Designing an antibody against Brevundimonas MazF

An arginine on a loop of MazF, an mRNA interferase from Brevundimonas, lies where the heavy and light chains of this antibody Fv meet. All structures and binding effects here come from computation rather than measurement.

Target sequence: MIAVTKGDYGKVRPAVVVQSDIYADHTSVTVAMMTTTLTELDDIRITIEPDPTNGLRDTSQVLGDRVQTVRRDRIREVIGELSPQQLTAVNRALALFLGFA

Starting design: VH: EVQLQESGPSLVKPSQTLSLTCSVTGDSNSSRARSWIRKFPGNKLEYMGYIIGSGRTYYHPSLKSRISITRDTSKNQYYLQLNSVTTEDTATYYCARYRFDYWGQGTSVTVSS VL: DIVLTQSPATLSVTPGDSVSLSCRASQSDDDELHWYQQKSHESPRLLIKYVSQSHSGIPSRFSGSGSGTDFTLSINSVETEDFGMYFCQQDDWLGLTFGGGTKLEIK

Computed backbone of the complex, before any changes:
Amino acid sequence: MIAVTKGDYGKVRPAVVVQSDIYADHTSVTVAMMTTTLTELDDIRITIEPDPTNGLRDTSQVLGDRVQTVRRDRIREVIGELSPQQLTAVNRALALFLGFA
Amino acid sequence: EVQLQESGPSLVKPSQTLSLTCSVTGDSNSSRARSWIRKFPGNKLEYMGYIIGSGRTYYHPSLKSRISITRDTSKNQYYLQLNSVTTEDTATYYCARYRFDYWGQGTSVTVSS
Amino acid sequence: DIVLTQSPATLSVTPGDSVSLSCRASQSDDDELHWYQQKSHESPRLLIKYVSQSHSGIPSRFSGSGSGTDFTLSINSVETEDFGMYFCQQDDWLGLTFGGGTKLEIK
Repeated sequence: MIAVTKGDYGKVRPAVVVQSDIYADHTSVTVAMMTTTLTELDDIRITIEPDPTNGLRDTSQVLGDRVQTVRRDRIREVIGELSPQQLTAVNRALALFLGFA
Repeated sequence: EVQLQESGPSLVKPSQTLSLTCSVTGDSNSSRARSWIRKFPGNKLEYMGYIIGSGRTYYHPSLKSRISITRDTSKNQYYLQLNSVTTEDTATYYCARYRFDYWGQGTSVTVSS
Repeated sequence: DIVLTQSPATLSVTPGDSVSLSCRASQSDDDELHWYQQKSHESPRLLIKYVSQSHSGIPSRFSGSGSGTDFTLSINSVETEDFGMYFCQQDDWLGLTFGGGTKLEIK
């Protein structure tokens, strides 16, 4: 699930919800932030091209090293979804960054 | 090389609908956002809106009641319609790719009786 | 809405001068501030992206800096082809805005 939420500087940006659906009623939402400023940390930052289902405007990266927990009322809208393959890549990047792999 | 080219009438009468076409060549990703921007006399730029791969649009609030952006992905063409124009809509209209790294040449539109 | 205020509105200089153009954002801007040049009878051209990154093919005399709410485009040793309009632009998912522009003209 890709949603837009307010970042540290007050700007609204896309983010991937990495919280399990069974916790959908929590007052907080844990997300991995996205950016269009591309980097070469391919292990932990996953490049996603815009497609008809993900709602992105331009080539973006999911930042496996920028996980945040925000209040649910900071979520503005859901704009799309990642493919199963992309979600697997994001989950692997999170596991790698957090030291689980 | 990515190229964008605007086409449409150069003169439109007040109360009519302005219709412009943006033709895109050389871009392999048709889901990337495409924008319409206009430049008024006096060198002021106004962002009008965009359309993305899902078909979702964003419109500047001042235009929301009058603007429509659509596309034909098989032709790689993007369309602007602006209803009920007035002389204040006289401007040069550009289409651009979202990061504005590629702009069309612009098309000058005059709204006059 | 983020409002971008550019100053000065007009800057008159002699070729060879070095100049700085200001863009101030009404709210803190992370890294989605970009600079464009538009010469007479031309389409806008992207100069600087993400505050300080030069776009491909842009002369090294153009540079960008800033953070928070204050951003600067610097032109080292202005050349005659540099005269024209300069715009800053920010991207917020809720909307994109341009600054009002700075006109760089020959003294």

Numbering runs sequentially along each chain, not by an antibody scheme. Binder residues are marked heavy or light, and all others belong to the target. The arginine is Arg57, flanked by the Pro50 to Thr59 loop, Thr36, and strands bearing Lys11, Val12 and Glu77. Each round tests a mutation against the reference, the best design so far.

Problem: How does heavy serine 31 to glycine affect recognition of the target?

Solution: Predicted recognition suffers. This CDR-H1 serine rests against Pro50 and Asp51. The glycine variant cannot be placed reliably, so its contacts offer no explanation.

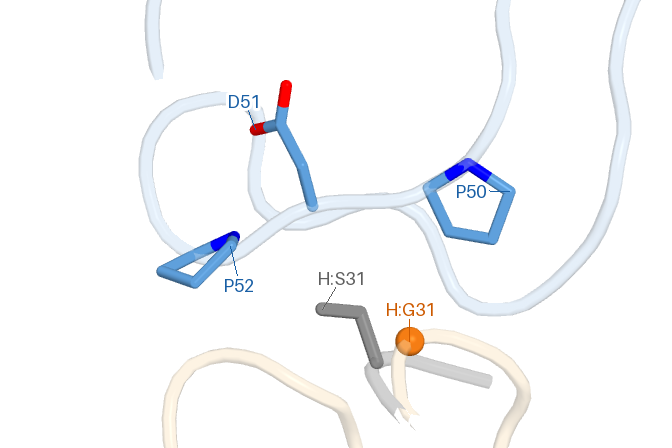
Heavy serine 31 to glycine near Pro50, Asp51 and Pro52, with the old side chain gray, the new orange and target residues blue. The close-ups each come from a single predicted structure, whose polar contacts are dashed; the text goes by what most predictions agree on, which may be fewer bonds.

Problem: Say whether heavy glycine 53 to arginine raises binding.

Solution: It doesn't; predicted binding falls sharply. The glycine, in CDR-H2, just grazes Asp51 and Pro52, and the variant finds no dependable pose. A long side chain may not fit so near the loop.

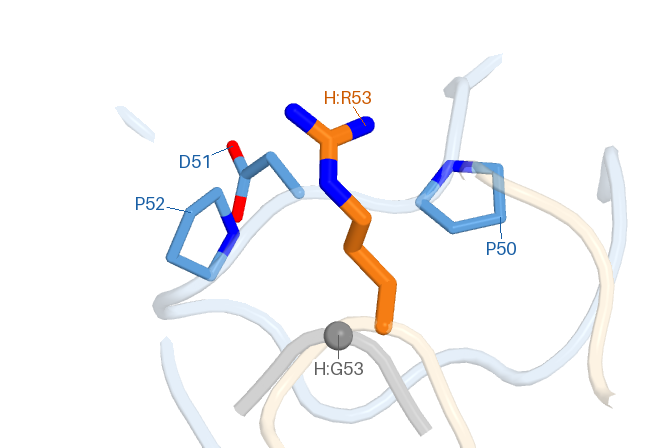
Heavy glycine 53 to arginine beside Pro50, Asp51 and Pro52.

Problem: Does heavy tyrosine 98 to isoleucine reduce binding?

Solution: No, it increases predicted binding, and the variant becomes the reference. The CDR-H3 tyrosine hydrogen-bonds to Arg57 and lies against it and Asp58. Isoleucine keeps only the packing with Arg57, while heavy Arg56 gains a hydrogen bond to the Val78 backbone. A compact hydrophobic group may suit the arginine's aliphatic stem better.

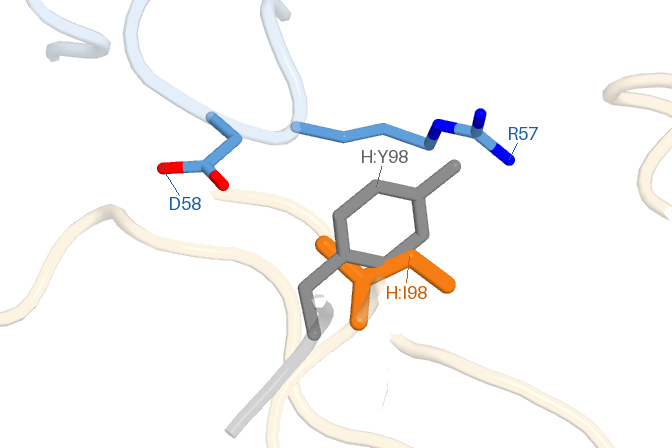
Heavy tyrosine 98 to isoleucine with Arg57 and Asp58.

Problem: What does heavy glycine 53 to leucine do to recognition?

Solution: Modelled recognition suffers. Glycine only brushes Pro52, whereas leucine presses against Asp51 and Pro52. However, heavy Asn29 loses its hydrogen bond to the Pro50 backbone, heavy Ser31 leaves Asp51, and heavy Arg56 releases Val78. The added bulk seems to displace its neighbours.

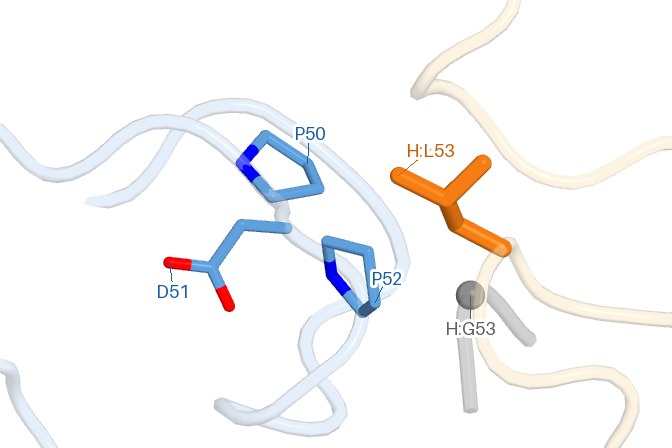
Heavy glycine 53 to leucine beside Pro50, Asp51 and Pro52.

Problem: Say whether light leucine 96 to lysine raises binding.

Solution: It doesn't; it lowers predicted binding greatly. This CDR-L3 leucine sits at the fringe of Arg57, and the lysine variant has no trustworthy pose. A positive charge so near the arginine is a plausible cause.

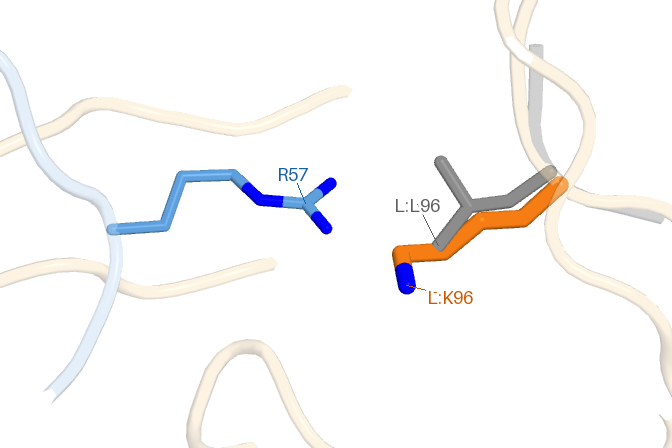
Light leucine 96 to lysine near Arg57, with the variant laid onto the earlier pose.

Problem: Does heavy serine 54 to threonine reduce binding?

Solution: No, computed binding increases, and this mutation joins the reference. The CDR-H2 serine hardly reaches Pro52, but threonine settles against Thr53, probably helped by its extra methyl group. Elsewhere, light Glu32 gains packing and a backbone hydrogen bond with Lys11, while heavy Arg56 loses Val78 and light Leu94 eases off Val12.

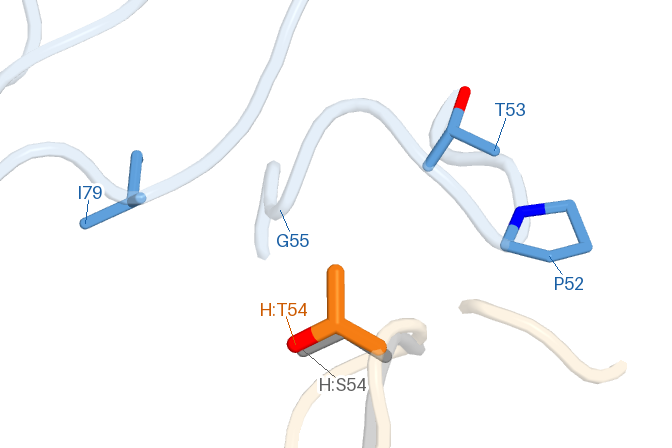
Heavy serine 54 to threonine with Pro52, Thr53, Gly55 and Ile79.

Problem: Could you explain the effect of heavy glycine 53 to glutamate on recognition?

Solution: Predicted recognition suffers badly. Glycine skims Asp51 and Pro52, and the glutamate variant cannot be positioned with confidence. Repulsion from Asp51 may contribute, but positive, neutral and negative replacements all lose, which points to lack of room.

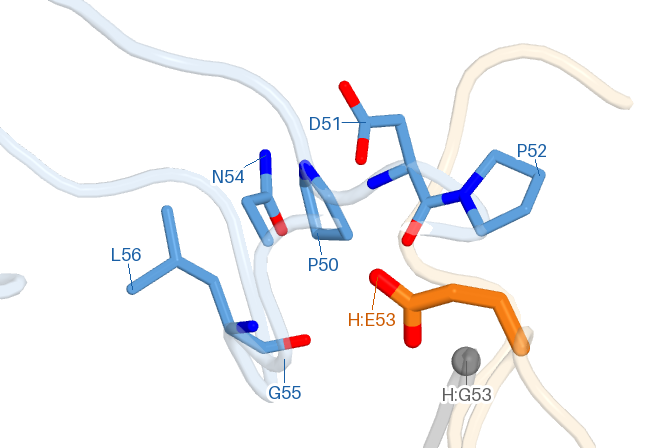
Heavy glycine 53 to glutamate, laid onto the earlier pose, near the loop from Pro50 to Leu56.

Problem: Say whether heavy arginine 56 to tryptophan raises binding.

Solution: It doesn't; it lowers predicted binding. The CDR-H2 arginine forms a salt bridge with Glu77, which tryptophan scarcely contacts. Heavy Tyr58 also loses its hold on Glu77, and heavy Tyr50 its hydrogen bond to Arg57. New packing of light Leu94 against Val12 and Arg76 apparently cannot replace these polar links.

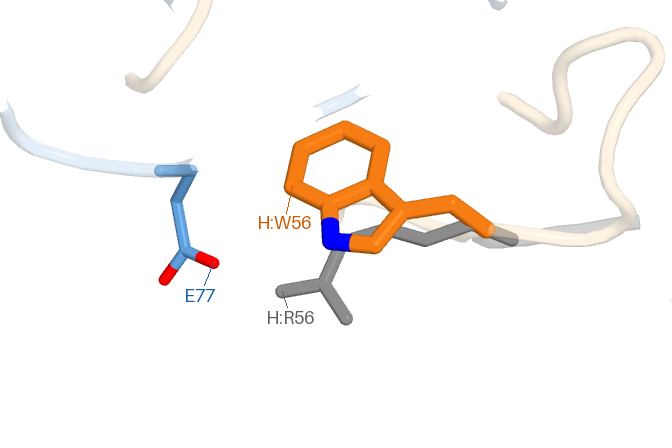
Heavy arginine 56 to tryptophan beside Glu77.

Problem: Does heavy serine 31 to glycine reduce binding in the present reference?

Solution: No, predicted binding holds, and the reference stays. Serine's packing against Pro50 and Asp51 gives way to glancing contact along the loop. Heavy Arg32 loses a hydrogen bond to Thr59 and light Leu94 gains contact with Val12. The serine's importance seems to depend on the surrounding design.

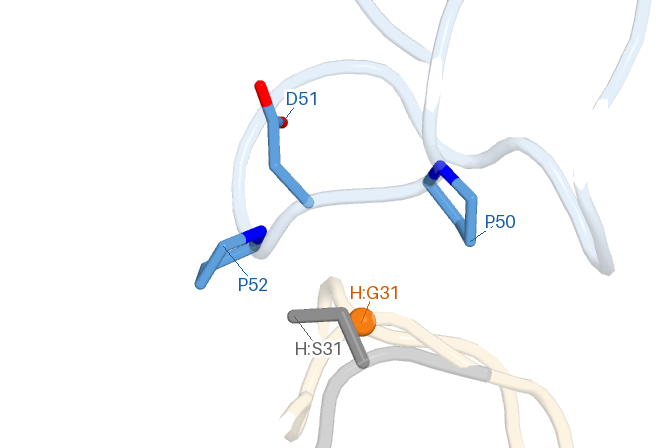
Heavy serine 31 to glycine with Pro50, Asp51 and Pro52.

Problem: How does light glutamate 32 to aspartate affect recognition?

Solution: Computed recognition looks essentially the same, so glutamate stays. In CDR-L1 it has packing and a backbone hydrogen bond with Lys11, which the shorter aspartate only grazes. Light Asp31 loses its salt bridge to Arg13. Gains may offset this: light Ile2 meets Lys11, and light Trp93 and Leu94 engage Val12 more closely.

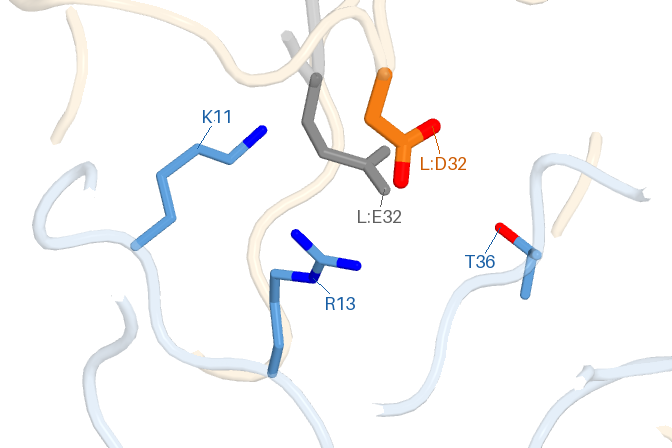
Light glutamate 32 to aspartate with Lys11, Arg13 and Thr36.

Problem: Say whether light leucine 94 to tyrosine raises binding.

Solution: It does in the prediction, and the variant becomes the reference. The CDR-L3 leucine only skirts Val12, Arg76 and Glu77. Tyrosine lies against Val4, Val12 and Arg76 and hydrogen-bonds to Glu77, so its ring and hydroxyl appear to suit this partly hydrophobic, partly charged patch. Light Trp93 and light Tyr50 gain hydrogen bonds to the Val12 and Thr36 backbones respectively, though light Glu32 leaves Lys11 and heavy Tyr50 loses its bond to Arg57.

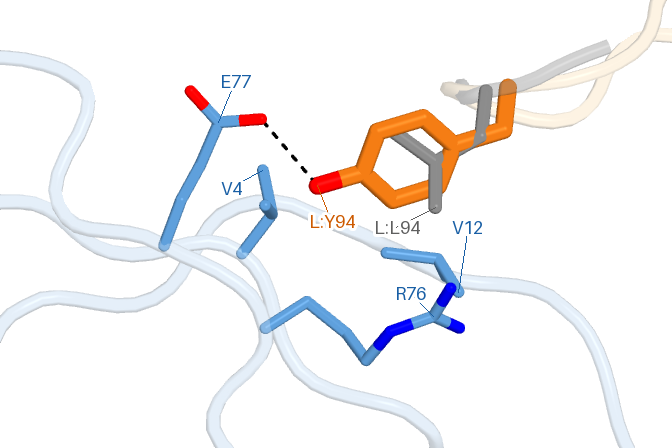
Light leucine 94 to tyrosine among Val4, Val12, Arg76 and Glu77.

Problem: Does heavy isoleucine 52 to valine reduce binding?

Solution: No, modelled binding holds, and isoleucine is retained. It rests on Gly55 from CDR-H2, while the smaller valine merely brushes Gly55, Leu56 and Arg57. The backbone bonds to Val12 and Thr36 just gained also disappear, and the contacts do not explain why this costs so little.

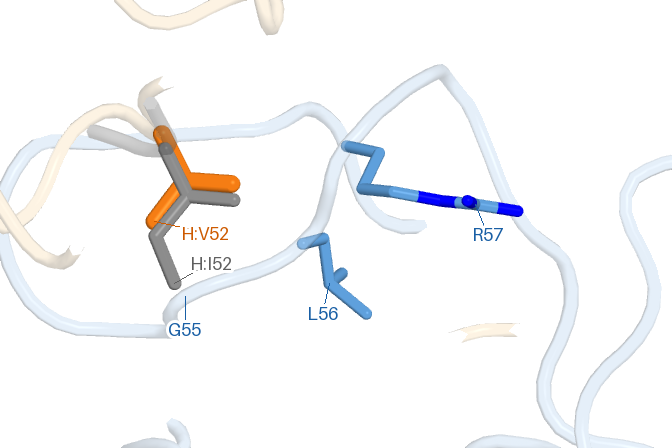
Heavy isoleucine 52 to valine near Gly55, Leu56 and Arg57.

Problem: What is the effect of heavy alanine 33 to glycine on recognition?

Solution: Predicted recognition suffers greatly. The CDR-H1 alanine shares a backbone hydrogen bond with Arg57 and also nestles against it. Glycine keeps the bond but loses the packing; heavy Ile52 gains contact with Arg57, and heavy Tyr58 loses packing with Glu77. The methyl group probably fills a snug space and may steady the backbone.

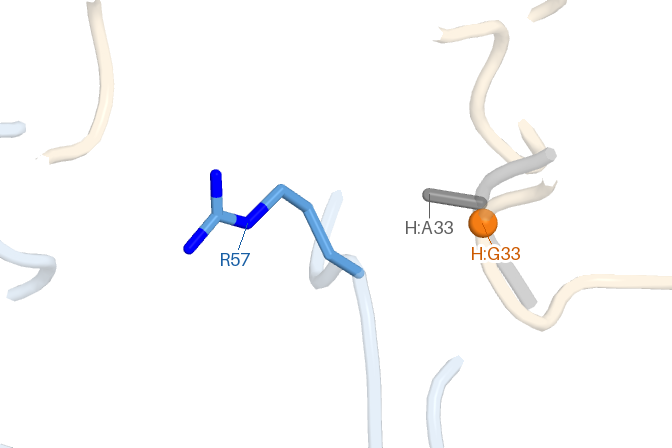
Heavy alanine 33 to glycine beside Arg57.

Problem: Say whether heavy arginine 99 to glycine raises binding.

Solution: It doesn't; computed binding drops steeply. Although near the like-charged Arg57, this CDR-H3 arginine hydrogen-bonds to Thr36 and lies against it and Asp58. Glycine makes no lasting contact and the pose shifts. Salt bridges from heavy Arg32 to Glu49 and light Asp30 to Lys11 vanish, as does heavy Thr54's contact with Thr53, suggesting the arginine anchors the whole arrangement.

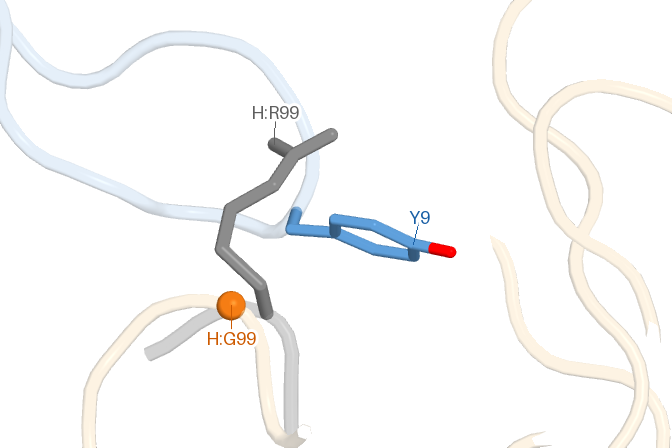
Heavy arginine 99 to glycine near Tyr9, with the old binder laid onto the new pose.

Problem: With light Tyr94 in place, does heavy serine 31 to glycine reduce binding?

Solution: No, predicted binding holds, and serine stays. Firm contact with Pro50 and Asp51 again becomes slight, while heavy Arg32 now leans on Pro50, perhaps compensating.

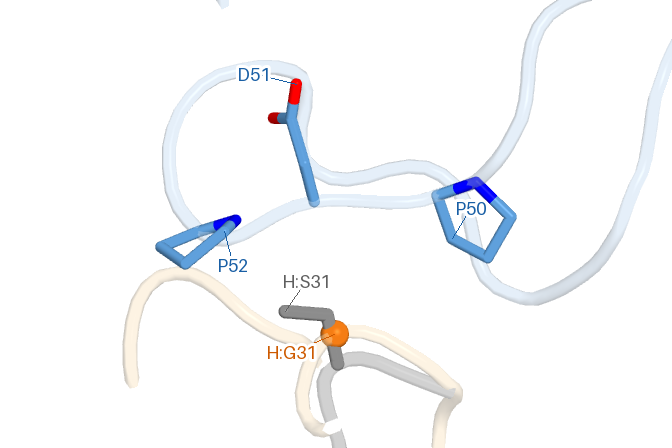
Heavy serine 31 to glycine next to Pro50, Asp51 and Pro52.

Problem: How does light aspartate 29 to valine affect recognition?

Solution: Modelled recognition suffers. This CDR-L1 aspartate has no persistent target contact in the reference, and valine hardly reaches Lys11. Yet neighbouring light Asp30 loses its salt bridge to Lys11, so the aspartate may act indirectly, through loop shape or overall negative charge.

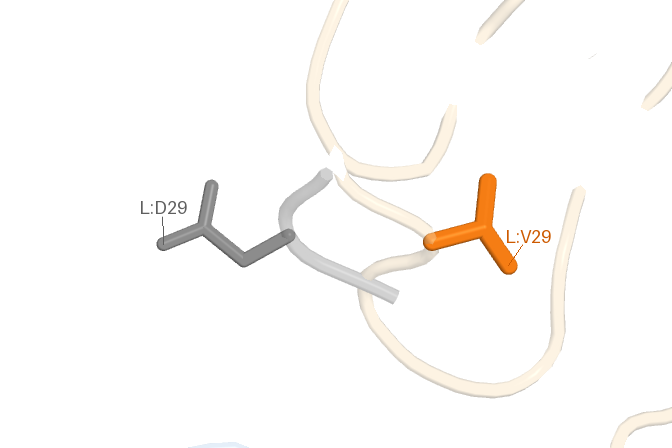
Light aspartate 29 to valine, with the old binder laid onto the new pose and no target residue close enough to draw.

Problem: Say whether light tyrosine 50 to serine raises binding.

Solution: It doesn't; predicted binding is flat, and tyrosine stays. The CDR-L2 tyrosine lies against Thr36 and hydrogen-bonds to its side chain and backbone. Serine instead touches and bonds to Thr37. Light Gln90 and Asp91 lose their bonds to Lys11, and light Asp91 its salt bridge to Arg57. In apparent exchange, heavy Tyr50 bonds to Arg57 and light Glu32 engages Lys11 and Thr35.

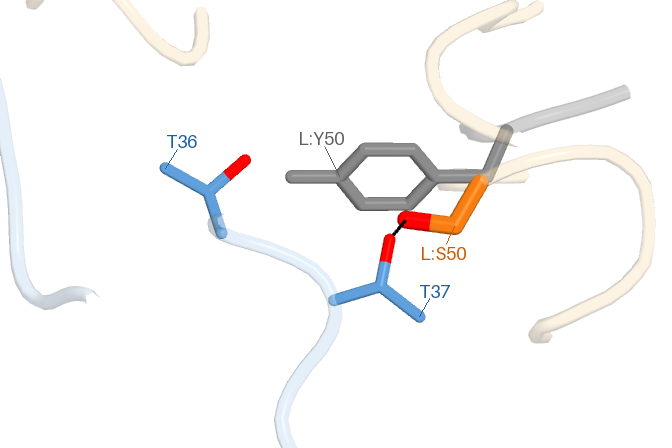
Light tyrosine 50 to serine with Thr36 and Thr37.

Problem: Does light tyrosine 94 to glutamate reduce binding?

Solution: Yes, it reduces predicted binding greatly. Glutamate keeps contact with Val12 and forms a salt bridge with Arg76, but gives up tyrosine's packing against Val4 and Arg76 and its hydrogen bond to Glu77. Losing the ring and bringing an acid near Glu77 probably outweigh the new charge pair.

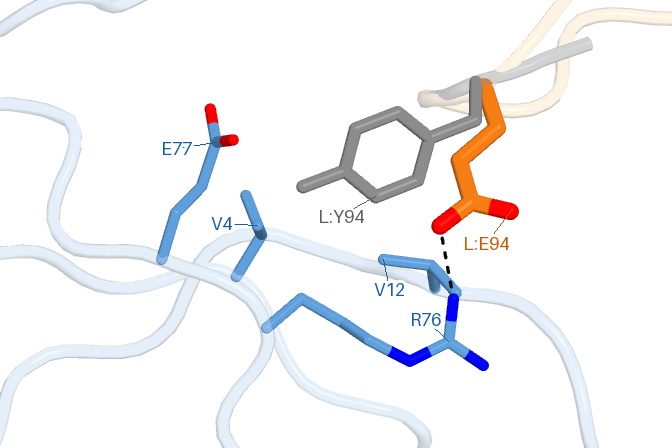
Light tyrosine 94 to glutamate among Val4, Val12, Arg76 and Glu77.

The best design overall carries heavy tyrosine 98 to isoleucine, heavy serine 54 to threonine and light leucine 94 to tyrosine. It is predicted to bind far better than the start, with a confidently modelled interface.

Final design: VH: EVQLQESGPSLVKPSQTLSLTCSVTGDSNSSRARSWIRKFPGNKLEYMGYIIGTGRTYYHPSLKSRISITRDTSKNQYYLQLNSVTTEDTATYYCARIRFDYWGQGTSVTVSS VL: DIVLTQSPATLSVTPGDSVSLSCRASQSDDDELHWYQQKSHESPRLLIKYVSQSHSGIPSRFSGSGSGTDFTLSINSVETEDFGMYFCQQDDWYGLTFGGGTKLEIK

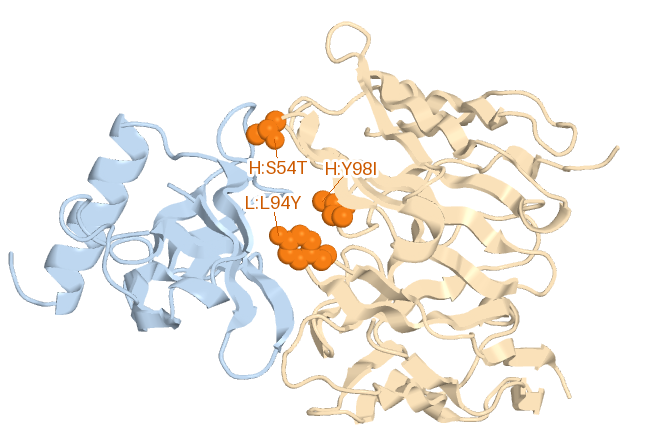
The whole final complex, with the target pale blue, the binder pale orange and side chains that differ from the start as orange spheres.

The predictions favor close nonpolar packing around Arg57, from heavy Ala33 and Ile98, and a long arginine at heavy 99 reaching Thr36 and Asp58. They favor threonine at heavy 54 against Thr53, arginine at heavy 56 for Glu77, and tyrosine at light 94 spanning Val4, Val12, Arg76 and Glu77. Light Trp93, never varied, covers the adjoining hydrophobic surface, and an acidic CDR-L1, including light Asp29, appears to suit Lys11 and Arg13.

The predictions tolerate the smaller residues tried at heavy 52, light 32 and light 50, and glycine at heavy 31 in the later references, though none brings a gain. They disfavor bulk in place of heavy Gly53, lysine at light 96, an acid at light 94, tryptophan at heavy 56, valine at light 29, and removing the side chain of heavy Ala33 or Arg99.